# An antibody Fv at a phenylalanine-bearing loop, swap by swap

Let's begin with a phenylalanine. It sits in a loop of our target, the phosphatase-like domain-containing beta-lactamase hydrolase-like protein from Gammaproteobacteria, and both chains of an antibody Fv gather around it.

Here is the target: MPDSTQDNTQDNLRYIKLTDTVAASPQITADDMSAVAAAGYKIVINNRPDGEAMGQPTSEELRQAAEAAGLEYHYYPLNAFNYPGDDLSAMAALFDDPRGVFAFCRSGTRSSNLWISSRSGDAQGQARQHAQQLGFDVSMSMA

And here is our starting Fv: VH: QVQLVQSGAEVKKPGASVKVSCKAFGYTFTSYNIHWVRQAPGQGLEWVGWINPKYGFTNYAQKFQGRVTMTRDTSISTAYMELSRLRSDDTAVYYCARRDKRTNQLAIWGQGTMVTVSS VL: DIQMTQSPSSVSASVGDRVTIACRASESIDLRLNWYQQRPGKAPQLLIYAASKLHSGVPSRFSGSGSGTDFTLTINSLQPEDFATYYCQQMLSFPVTFGGGTKLEIK

Predicted structure:
Amino acid sequence: MPDSTQDNTQDNLRYIKLTDTVAASPQITADDMSAVAAAGYKIVINNRPDGEAMGQPTSEELRQAAEAAGLEYHYYPLNAFNYPGDDLSAMAALFDDPRGVFAFCRSGTRSSNLWISSRSGDAQGQARQHAQQLGFDVSMSMA
Amino acid sequence: QVQLVQSGAEVKKPGASVKVSCKAFGYTFTSYNIHWVRQAPGQGLEWVGWINPKYGFTNYAQKFQGRVTMTRDTSISTAYMELSRLRSDDTAVYYCARRDKRTNQLAIWGQGTMVTVSS
Amino acid sequence: DIQMTQSPSSVSASVGDRVTIACRASESIDLRLNWYQQRPGKAPQLLIYAASKLHSGVPSRFSGSGSGTDFTLTINSLQPEDFATYYCQQMLSFPVTFGGGTKLEIK
Repeated sequence: MPDSTQDNTQDNLRYIKLTDTVAASPQITADDMSAVAAAGYKIVINNRPDGEAMGQPTSEELRQAAEAAGLEYHYYPLNAFNYPGDDLSAMAALFDDPRGVFAFCRSGTRSSNLWISSRSGDAQGQARQHAQQLGFDVSMSMA
Repeated sequence: QVQLVQSGAEVKKPGASVKVSCKAFGYTFTSYNIHWVRQAPGQGLEWVGWINPKYGFTNYAQKFQGRVTMTRDTSISTAYMELSRLRSDDTAVYYCARRDKRTNQLAIWGQGTMVTVSS
Repeated sequence: DIQMTQSPSSVSASVGDRVTIACRASESIDLRLNWYQQRPGKAPQLLIYAASKLHSGVPSRFSGSGSGTDFTLTINSLQPEDFATYYCQQMLSFPVTFGGGTKLEIK
């Protein structure tokens, strides 16, 4: 997660707003889902493949917690070899949802780059500049 | 079954360009990135970059920025890597590779293309 | 860039020996470490992913361990077909980087 000038905290939840409705975050726990909901987000995207670190919550654990908190949950794992994943247009639709999207991976870097890649036209370059100014490494989304 | 087949060996002079091809078989070409990795004689492996065939996105290692161009022709399921302004230290075997669907790791490799740069 | 350092650069061993190869990352990469085997004249082949998980078809005499910065590939009961060069690889971030390799020579 980058050093933040726009870091947000809700019940010890840390995240960076990319837009009014899109957040990027480092790894969260099952217990964090109530704070995600309380922060006003309705959609959770997990960009971290299961098994990256010891003690990492599984996607299934996080899905159950998200749904218990009334959140829509999407597992969209990204690594160096599959970026930008299998269905970028589906991710773009989620990022455009006005109900609000909270995306996470290990540090938020993959999630912020996915958001950038999902933008079209001039909006993509603007999104990249914005994420870079927030301190994210934006190299994954560069064409 | 799933297979990547590369173009044949090339001998080039310094300052020239080379374009290596990687033809995909047995899967939907646009569903997987093609990575390029090179190996100089007696040396280790060096990642060059990747291309996403569906969207045309590319990502190059900083060392190759400005000299490498990765392209594809989806009508013939073929990826290309072009390296310009060749130097003798570009002499290497160039591999294309694809991730394995189950593990998401680079597990499917072409046979390699030897590029020799000599005067 | 994340630098990957392998040791030793080469090792000689006999059939039946246990061989251990080390890989160190310049910063924590969690479990995002792969191991490849490369026989002379051939493309690399994936052995282990996520630090310890065997790729399909890899014999159980191969194992991997470690997390964070320090990782180990172990070959139990070395066989003649294990003569090859072994590479570790991180996949935490771009650019993807490999270790310098460990050449395993059978006595």

Every structure and verdict here comes from computation, with nothing measured at the bench. HC and LC mark the binder's heavy and light chains, each numbered sequentially.

Our phenylalanine is target Phe81. To one side, HC CDR2 covers target Tyr83, Pro84 and Leu88; to the other, LC CDR1 meets target Arg48, Glu52 and Arg106. Each candidate makes one swap in the incumbent, the best design so far, and is judged against it.

## HC p.Arg99Pro

Provided HC p.Arg99Pro is present, the binder's hold on the target is predicted to tighten greatly. The arginine, in CDR3, lies against target Phe81 and Asn82. Proline keeps only Phe81, but look at the neighbours: HC Asn33 and HC His35 gain hydrogen bonds to the Phe81 backbone, and HC Asn104 takes up Asn82. A compact, rigid residue probably lets the target loop settle closer. This candidate becomes the incumbent.

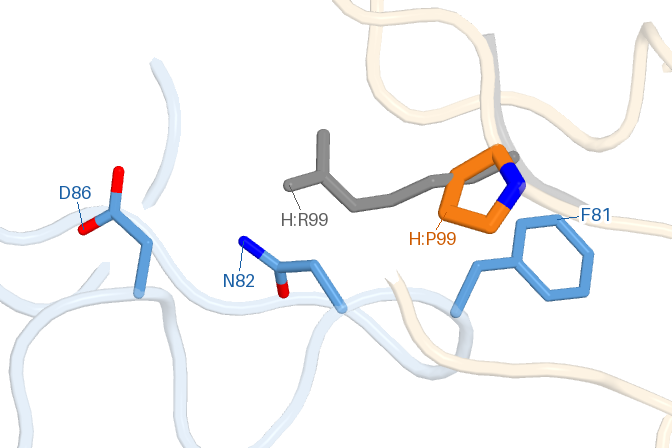
HC p.Arg99Pro, with the old side chain in gray, the new one in orange, and target Phe81, Asn82 and Asp86 in blue. Each close-up shows one of several predicted models, with close polar atoms joined by dashes; only those that persist from model to model count as bonds in the text.

## HC p.Leu106Met

With HC p.Leu106Met, the binder is expected to bind far less avidly. This CDR3 leucine rests on target Phe81, and with methionine no reliable placement of the binder emerges. Both are hydrophobic, so I suspect a flexible, unbranched chain cannot supply the shape the ring needs. We keep leucine.

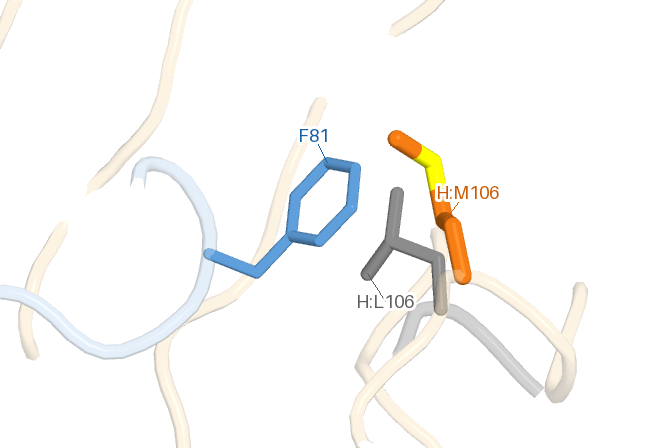
HC p.Leu106Met beside target Phe81.

## HC p.Asn33Ala

If HC p.Asn33Ala is engineered into this binder, the target is predicted to find it a much looser partner. The CDR1 asparagine hydrogen-bonds to the backbone of target Phe81 and Tyr83. Alanine's methyl group can do nothing of the kind, and the modelled complex becomes uncertain. The amide presumably holds the target loop in register, and it stays.

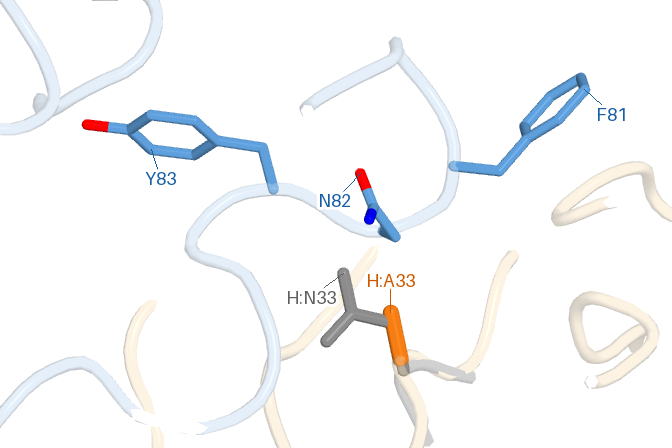
HC p.Asn33Ala laid onto the earlier design's pose, with target Phe81, Asn82 and Tyr83.

## HC p.Leu106Ile

Once HC p.Leu106Ile is present, the binder's computed hold loosens sharply. We have only moved a branch closer to the backbone, yet leucine's contact with target Phe81 gives way to a complex too uncertain to interpret. That again suggests shape matters here, and the incumbent stands.

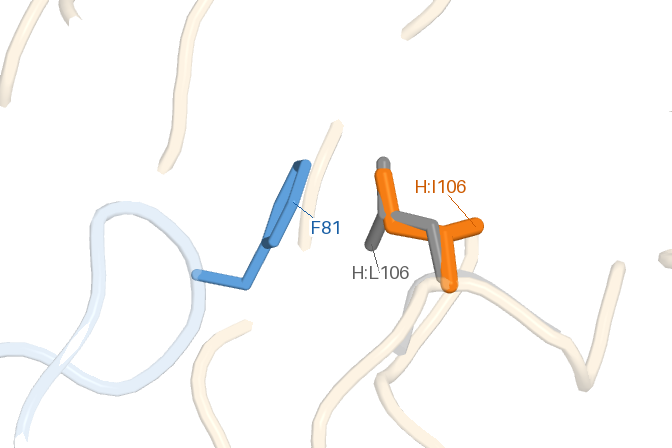
HC p.Leu106Ile next to target Phe81.

## HC p.Asn104Glu

With HC p.Asn104Glu, predicted binding is far weaker. In the incumbent, this CDR3 asparagine hydrogen-bonds through its own backbone to target Asn79 and leans on target Asn82. Glutamate leaves us no trustworthy structure, though its length and charge may fit poorly so close to the loop. Asparagine remains.

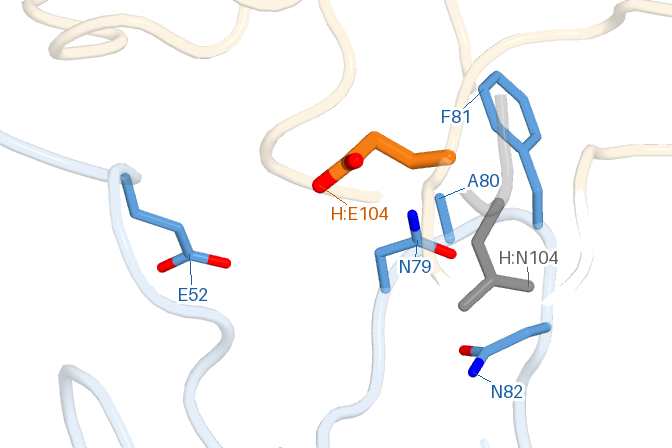
HC p.Asn104Glu overlaid on the earlier design's pose, with target Glu52, Asn79, Ala80, Phe81 and Asn82.

## LC p.Asp30Lys

If LC p.Asp30Lys goes into this binder, the target is expected to find it a far looser partner. This CDR1 aspartate touches target Ala53 and forms a salt bridge with target Arg106. With lysine, the binder has no convincing position. The likely reason is that we now point a positive charge at an arginine-rich patch. We keep the aspartate.

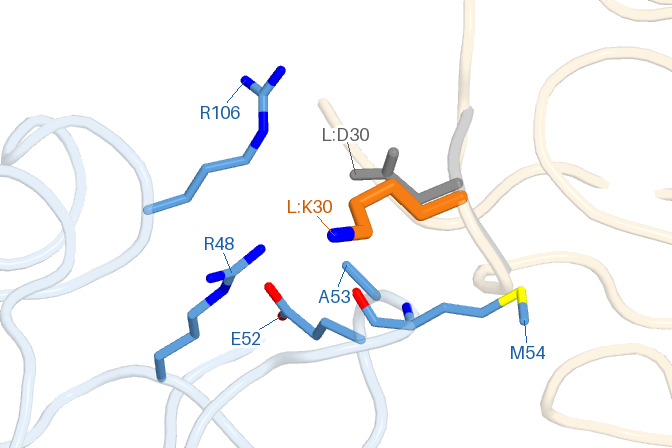
LC p.Asp30Lys laid onto the earlier design's pose, among target Arg48, Glu52, Ala53, Met54 and Arg106.

## HC p.His35Leu

Provided HC p.His35Leu is present, the hold is predicted to loosen considerably. Histidine both presses against target Phe81 and hydrogen-bonds to its backbone. Leucine manages only the packing, and the binder shifts. HC Asn104 leaves target Asn79 and Asn82 for Phe81, while HC Leu106 loses that ring.

New contacts appear, HC Tyr55 with target Pro84 and HC Phe57 with target Ser117, but they apparently cannot compensate. I infer that the histidine's hydrogen bond helps position the whole interface. The incumbent stays.

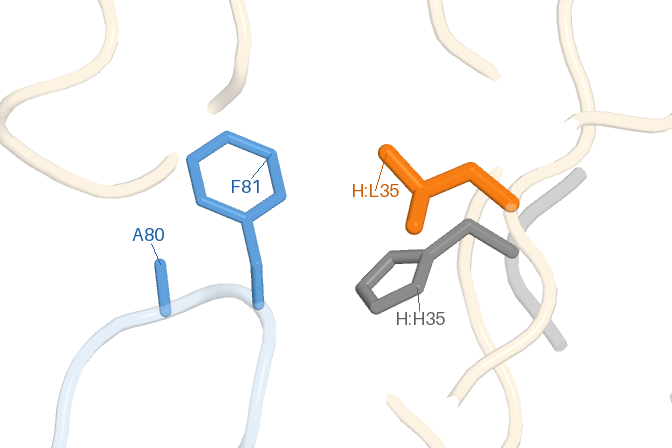
HC p.His35Leu with target Ala80 and Phe81.

## LC p.Met91Tyr

With LC p.Met91Tyr, the binder is expected to bind more avidly. Methionine, in CDR3, touches target Asn79 and Phe81, whereas tyrosine touches only Phe81. Why would that help? Plausibly, a rigid aromatic ring makes a better wall for the phenylalanine than a flexible chain does. We carry the tyrosine forward, along with HC Pro99.

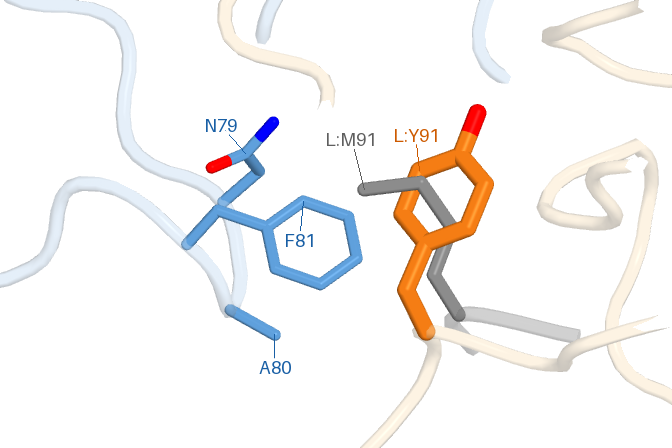
LC p.Met91Tyr with target Asn79, Ala80 and Phe81.

## LC p.Tyr91Trp

If LC p.Tyr91Trp is engineered in, the target is predicted to find the binder a looser partner. Tryptophan keeps tyrosine's contact with target Phe81 and also reaches target Asn79, as methionine does. So touching more of the target need not help; the larger ring may simply fit less comfortably. Tyrosine keeps its place.

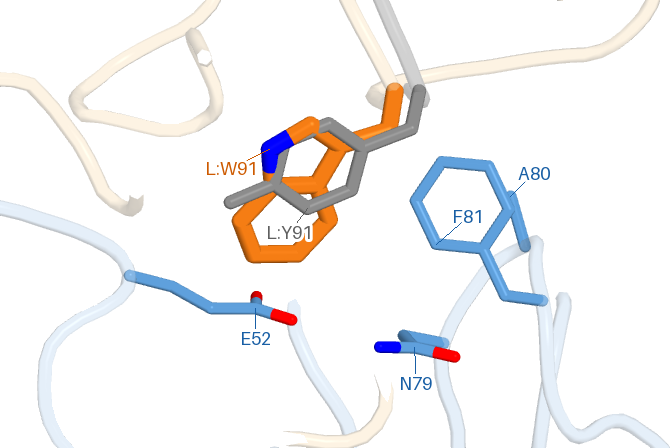
LC p.Tyr91Trp with target Glu52, Asn79, Ala80 and Phe81.

## LC p.Val96Met

Once LC p.Val96Met is present, the modelled hold slackens drastically. This small CDR3 valine sits against target Phe81, and methionine yields no dependable arrangement of the partners. My reading is that the longer chain takes up room the phenylalanine needs. We stay with valine.

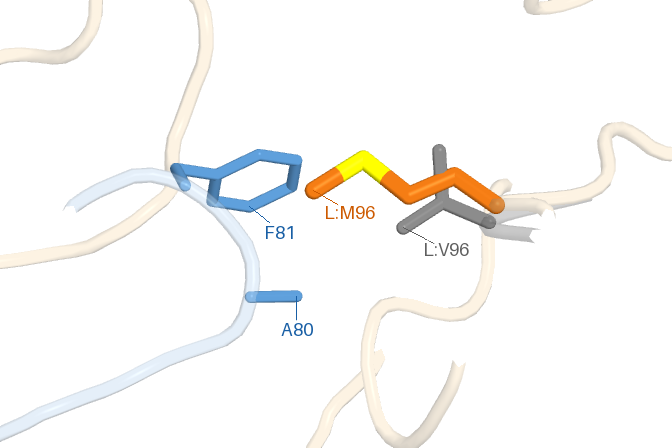
LC p.Val96Met overlaid on the earlier design's pose, with target Ala80 and Phe81.

## LC p.Gln89Ile

With LC p.Gln89Ile, the binder is predicted to bind much as before. Glutamine and isoleucine each contact target Phe81 from the base of CDR3. One is polar and the other greasy, which suggests this spot cares little about polarity at moderate size. With no clear gain, glutamine stays.

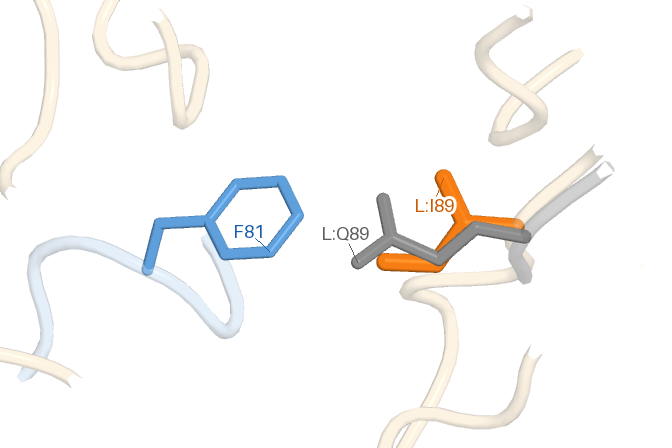
LC p.Gln89Ile beside target Phe81.

## HC p.Gln105His

If HC p.Gln105His is built into this binder, the target is expected to find it an essentially unchanged partner. The CDR3 glutamine only grazes target Asn79 and Phe81, while histidine makes fuller contact with Phe81. The contacts don't explain why that brings no benefit. The incumbent carries on.

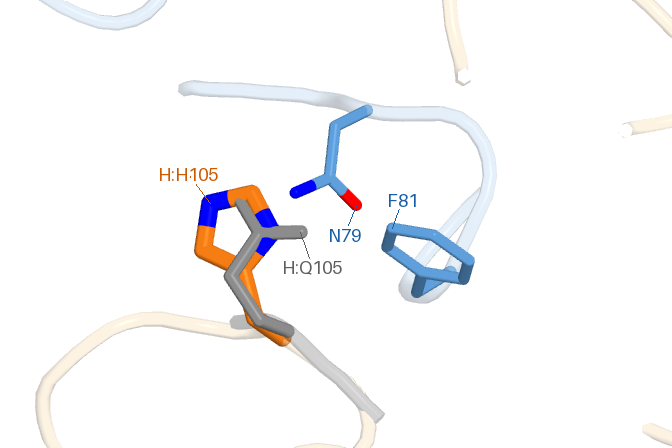
HC p.Gln105His with target Asn79 and Phe81.

## HC p.Leu106Ile alongside LC Tyr91

Provided HC p.Leu106Ile is present, now in the company of LC Tyr91, the computed hold loosens. The penalty is milder than before, and this time we have a structure to read. Isoleucine still touches target Phe81, as leucine does, but HC Asn104 loses target Asn82. Perhaps branching near the backbone nudges the CDR3 loop. Leucine stays again.

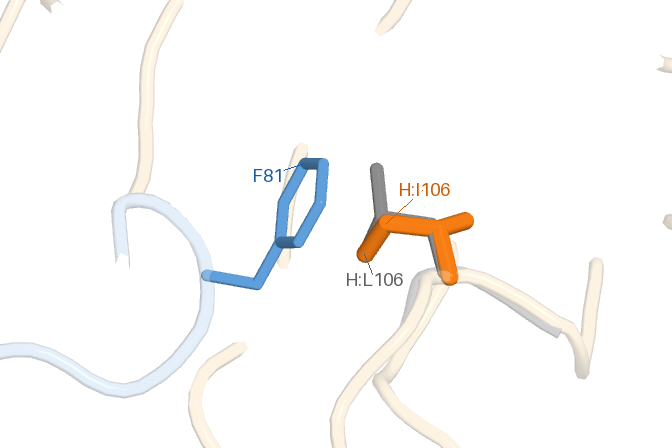
HC p.Leu106Ile shown with target Phe81.

## LC p.Gln89Phe

With LC p.Gln89Phe, the binder is expected to bind less avidly. Like glutamine, the new ring contacts target Phe81, but over on the other chain HC Asn104 parts from target Asn82. Since isoleucine is tolerated here, bulk seems a likelier culprit than the loss of polarity. We keep glutamine.

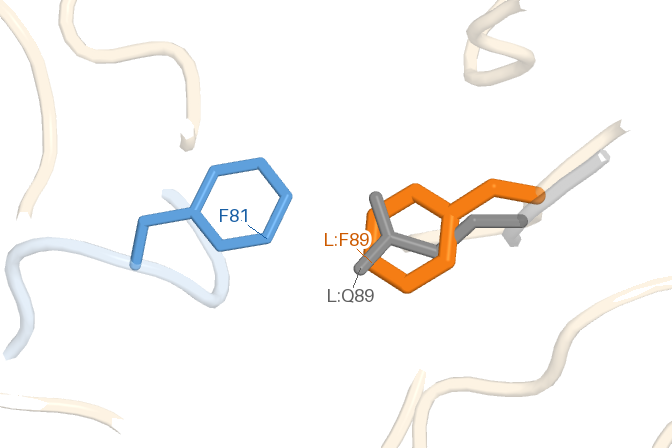
LC p.Gln89Phe next to target Phe81.

## HC p.Asn104Val

If HC p.Asn104Val is introduced, the target is predicted to find the binder a much looser partner. Asparagine offers its backbone hydrogen bond to target Asn79 and its packing against target Asn82; valine gives no credible complex. A charged replacement and a hydrophobic one both fare badly, so asparagine's particular shape and backbone preferences may be what count. It remains in the incumbent.

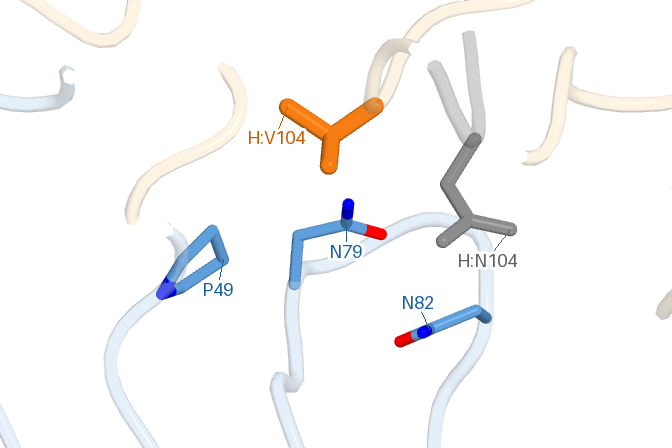
HC p.Asn104Val with target Pro49, Asn79 and Asn82.

## LC p.Arg32Ile

Provided LC p.Arg32Ile is present, the hold is predicted to tighten. The CDR1 arginine lies against target Glu52 and forms a salt bridge with it, but also sits near the positive charges of target Arg106 and Arg110. Isoleucine keeps the packing on Glu52 and sheds the charge. Relief from repulsion seems to outweigh the lost bridge, and this candidate becomes the incumbent.

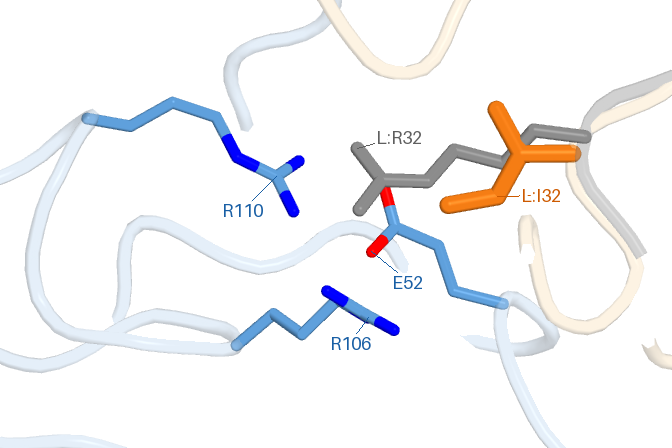
LC p.Arg32Ile with target Glu52, Arg106 and Arg110.

## LC p.Val96Tyr

With LC p.Val96Tyr, the binder is expected to bind far less avidly. Where valine nestles against target Phe81, tyrosine leaves the binder's placement unresolved. As with methionine, crowding is the natural inference, even though the same ring is welcome at LC position 91. Valine stays.

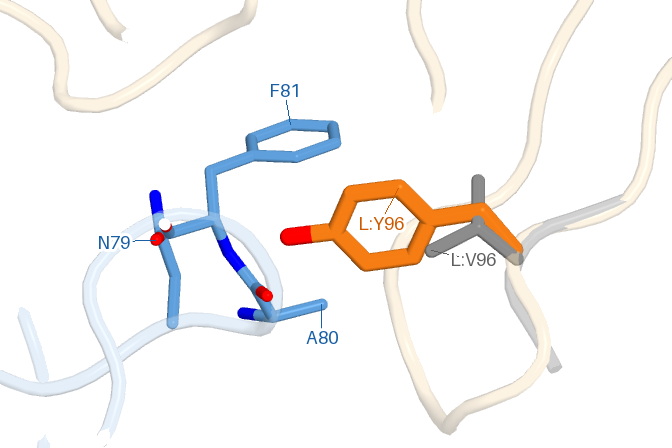
LC p.Val96Tyr laid onto the earlier design's pose, with target Asn79, Ala80 and Phe81.

## The resulting design

Our best design overall carries HC p.Arg99Pro, LC p.Met91Tyr and LC p.Arg32Ile. It ranks far above the start, and its interface is predicted with confidence.

Here is its sequence: VH: QVQLVQSGAEVKKPGASVKVSCKAFGYTFTSYNIHWVRQAPGQGLEWVGWINPKYGFTNYAQKFQGRVTMTRDTSISTAYMELSRLRSDDTAVYYCARPDKRTNQLAIWGQGTMVTVSS VL: DIQMTQSPSSVSASVGDRVTIACRASESIDLILNWYQQRPGKAPQLLIYAASKLHSGVPSRFSGSGSGTDFTLTINSLQPEDFATYYCQQYLSFPVTFGGGTKLEIK

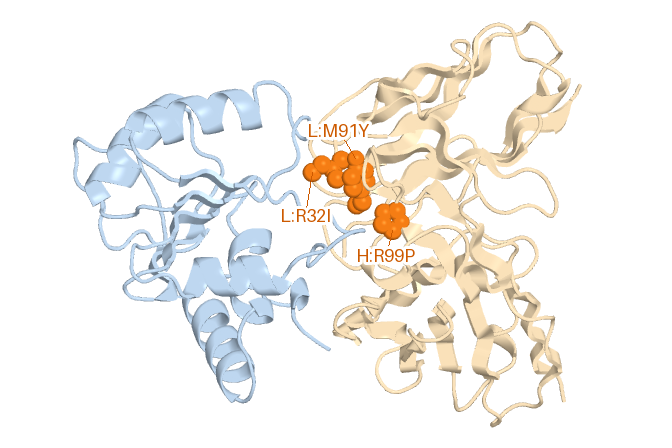
The whole final complex, with the target in pale blue, the binder in pale orange, and side chains that differ from the start as orange spheres.

## What this target wants

Above all, the predictions favor a closely fitted pocket for target Phe81: compact proline at HC 99, leucine specifically at HC 106, tyrosine's single ring at LC 91 and small valine at LC 96. There is some latitude at LC 89, which accepts isoleucine, and at HC 105, which accepts histidine.

They also favor polar residues along the target loop, with HC Asn33 and HC His35 bonding to its backbone and HC Asn104 meeting target Asn79 and Asn82. Near target Arg106, they prefer negative aspartate at LC 30 and uncharged isoleucine at LC 32. The aromatics HC Trp50, Tyr55 and Phe57 cover target Tyr83, Pro84 and Leu88, though no swap tests them.

So if you design against this site, the predictions advise against crowding the phenylalanine, removing the loop's hydrogen-bond partners, or bringing positive charge toward the target's arginines.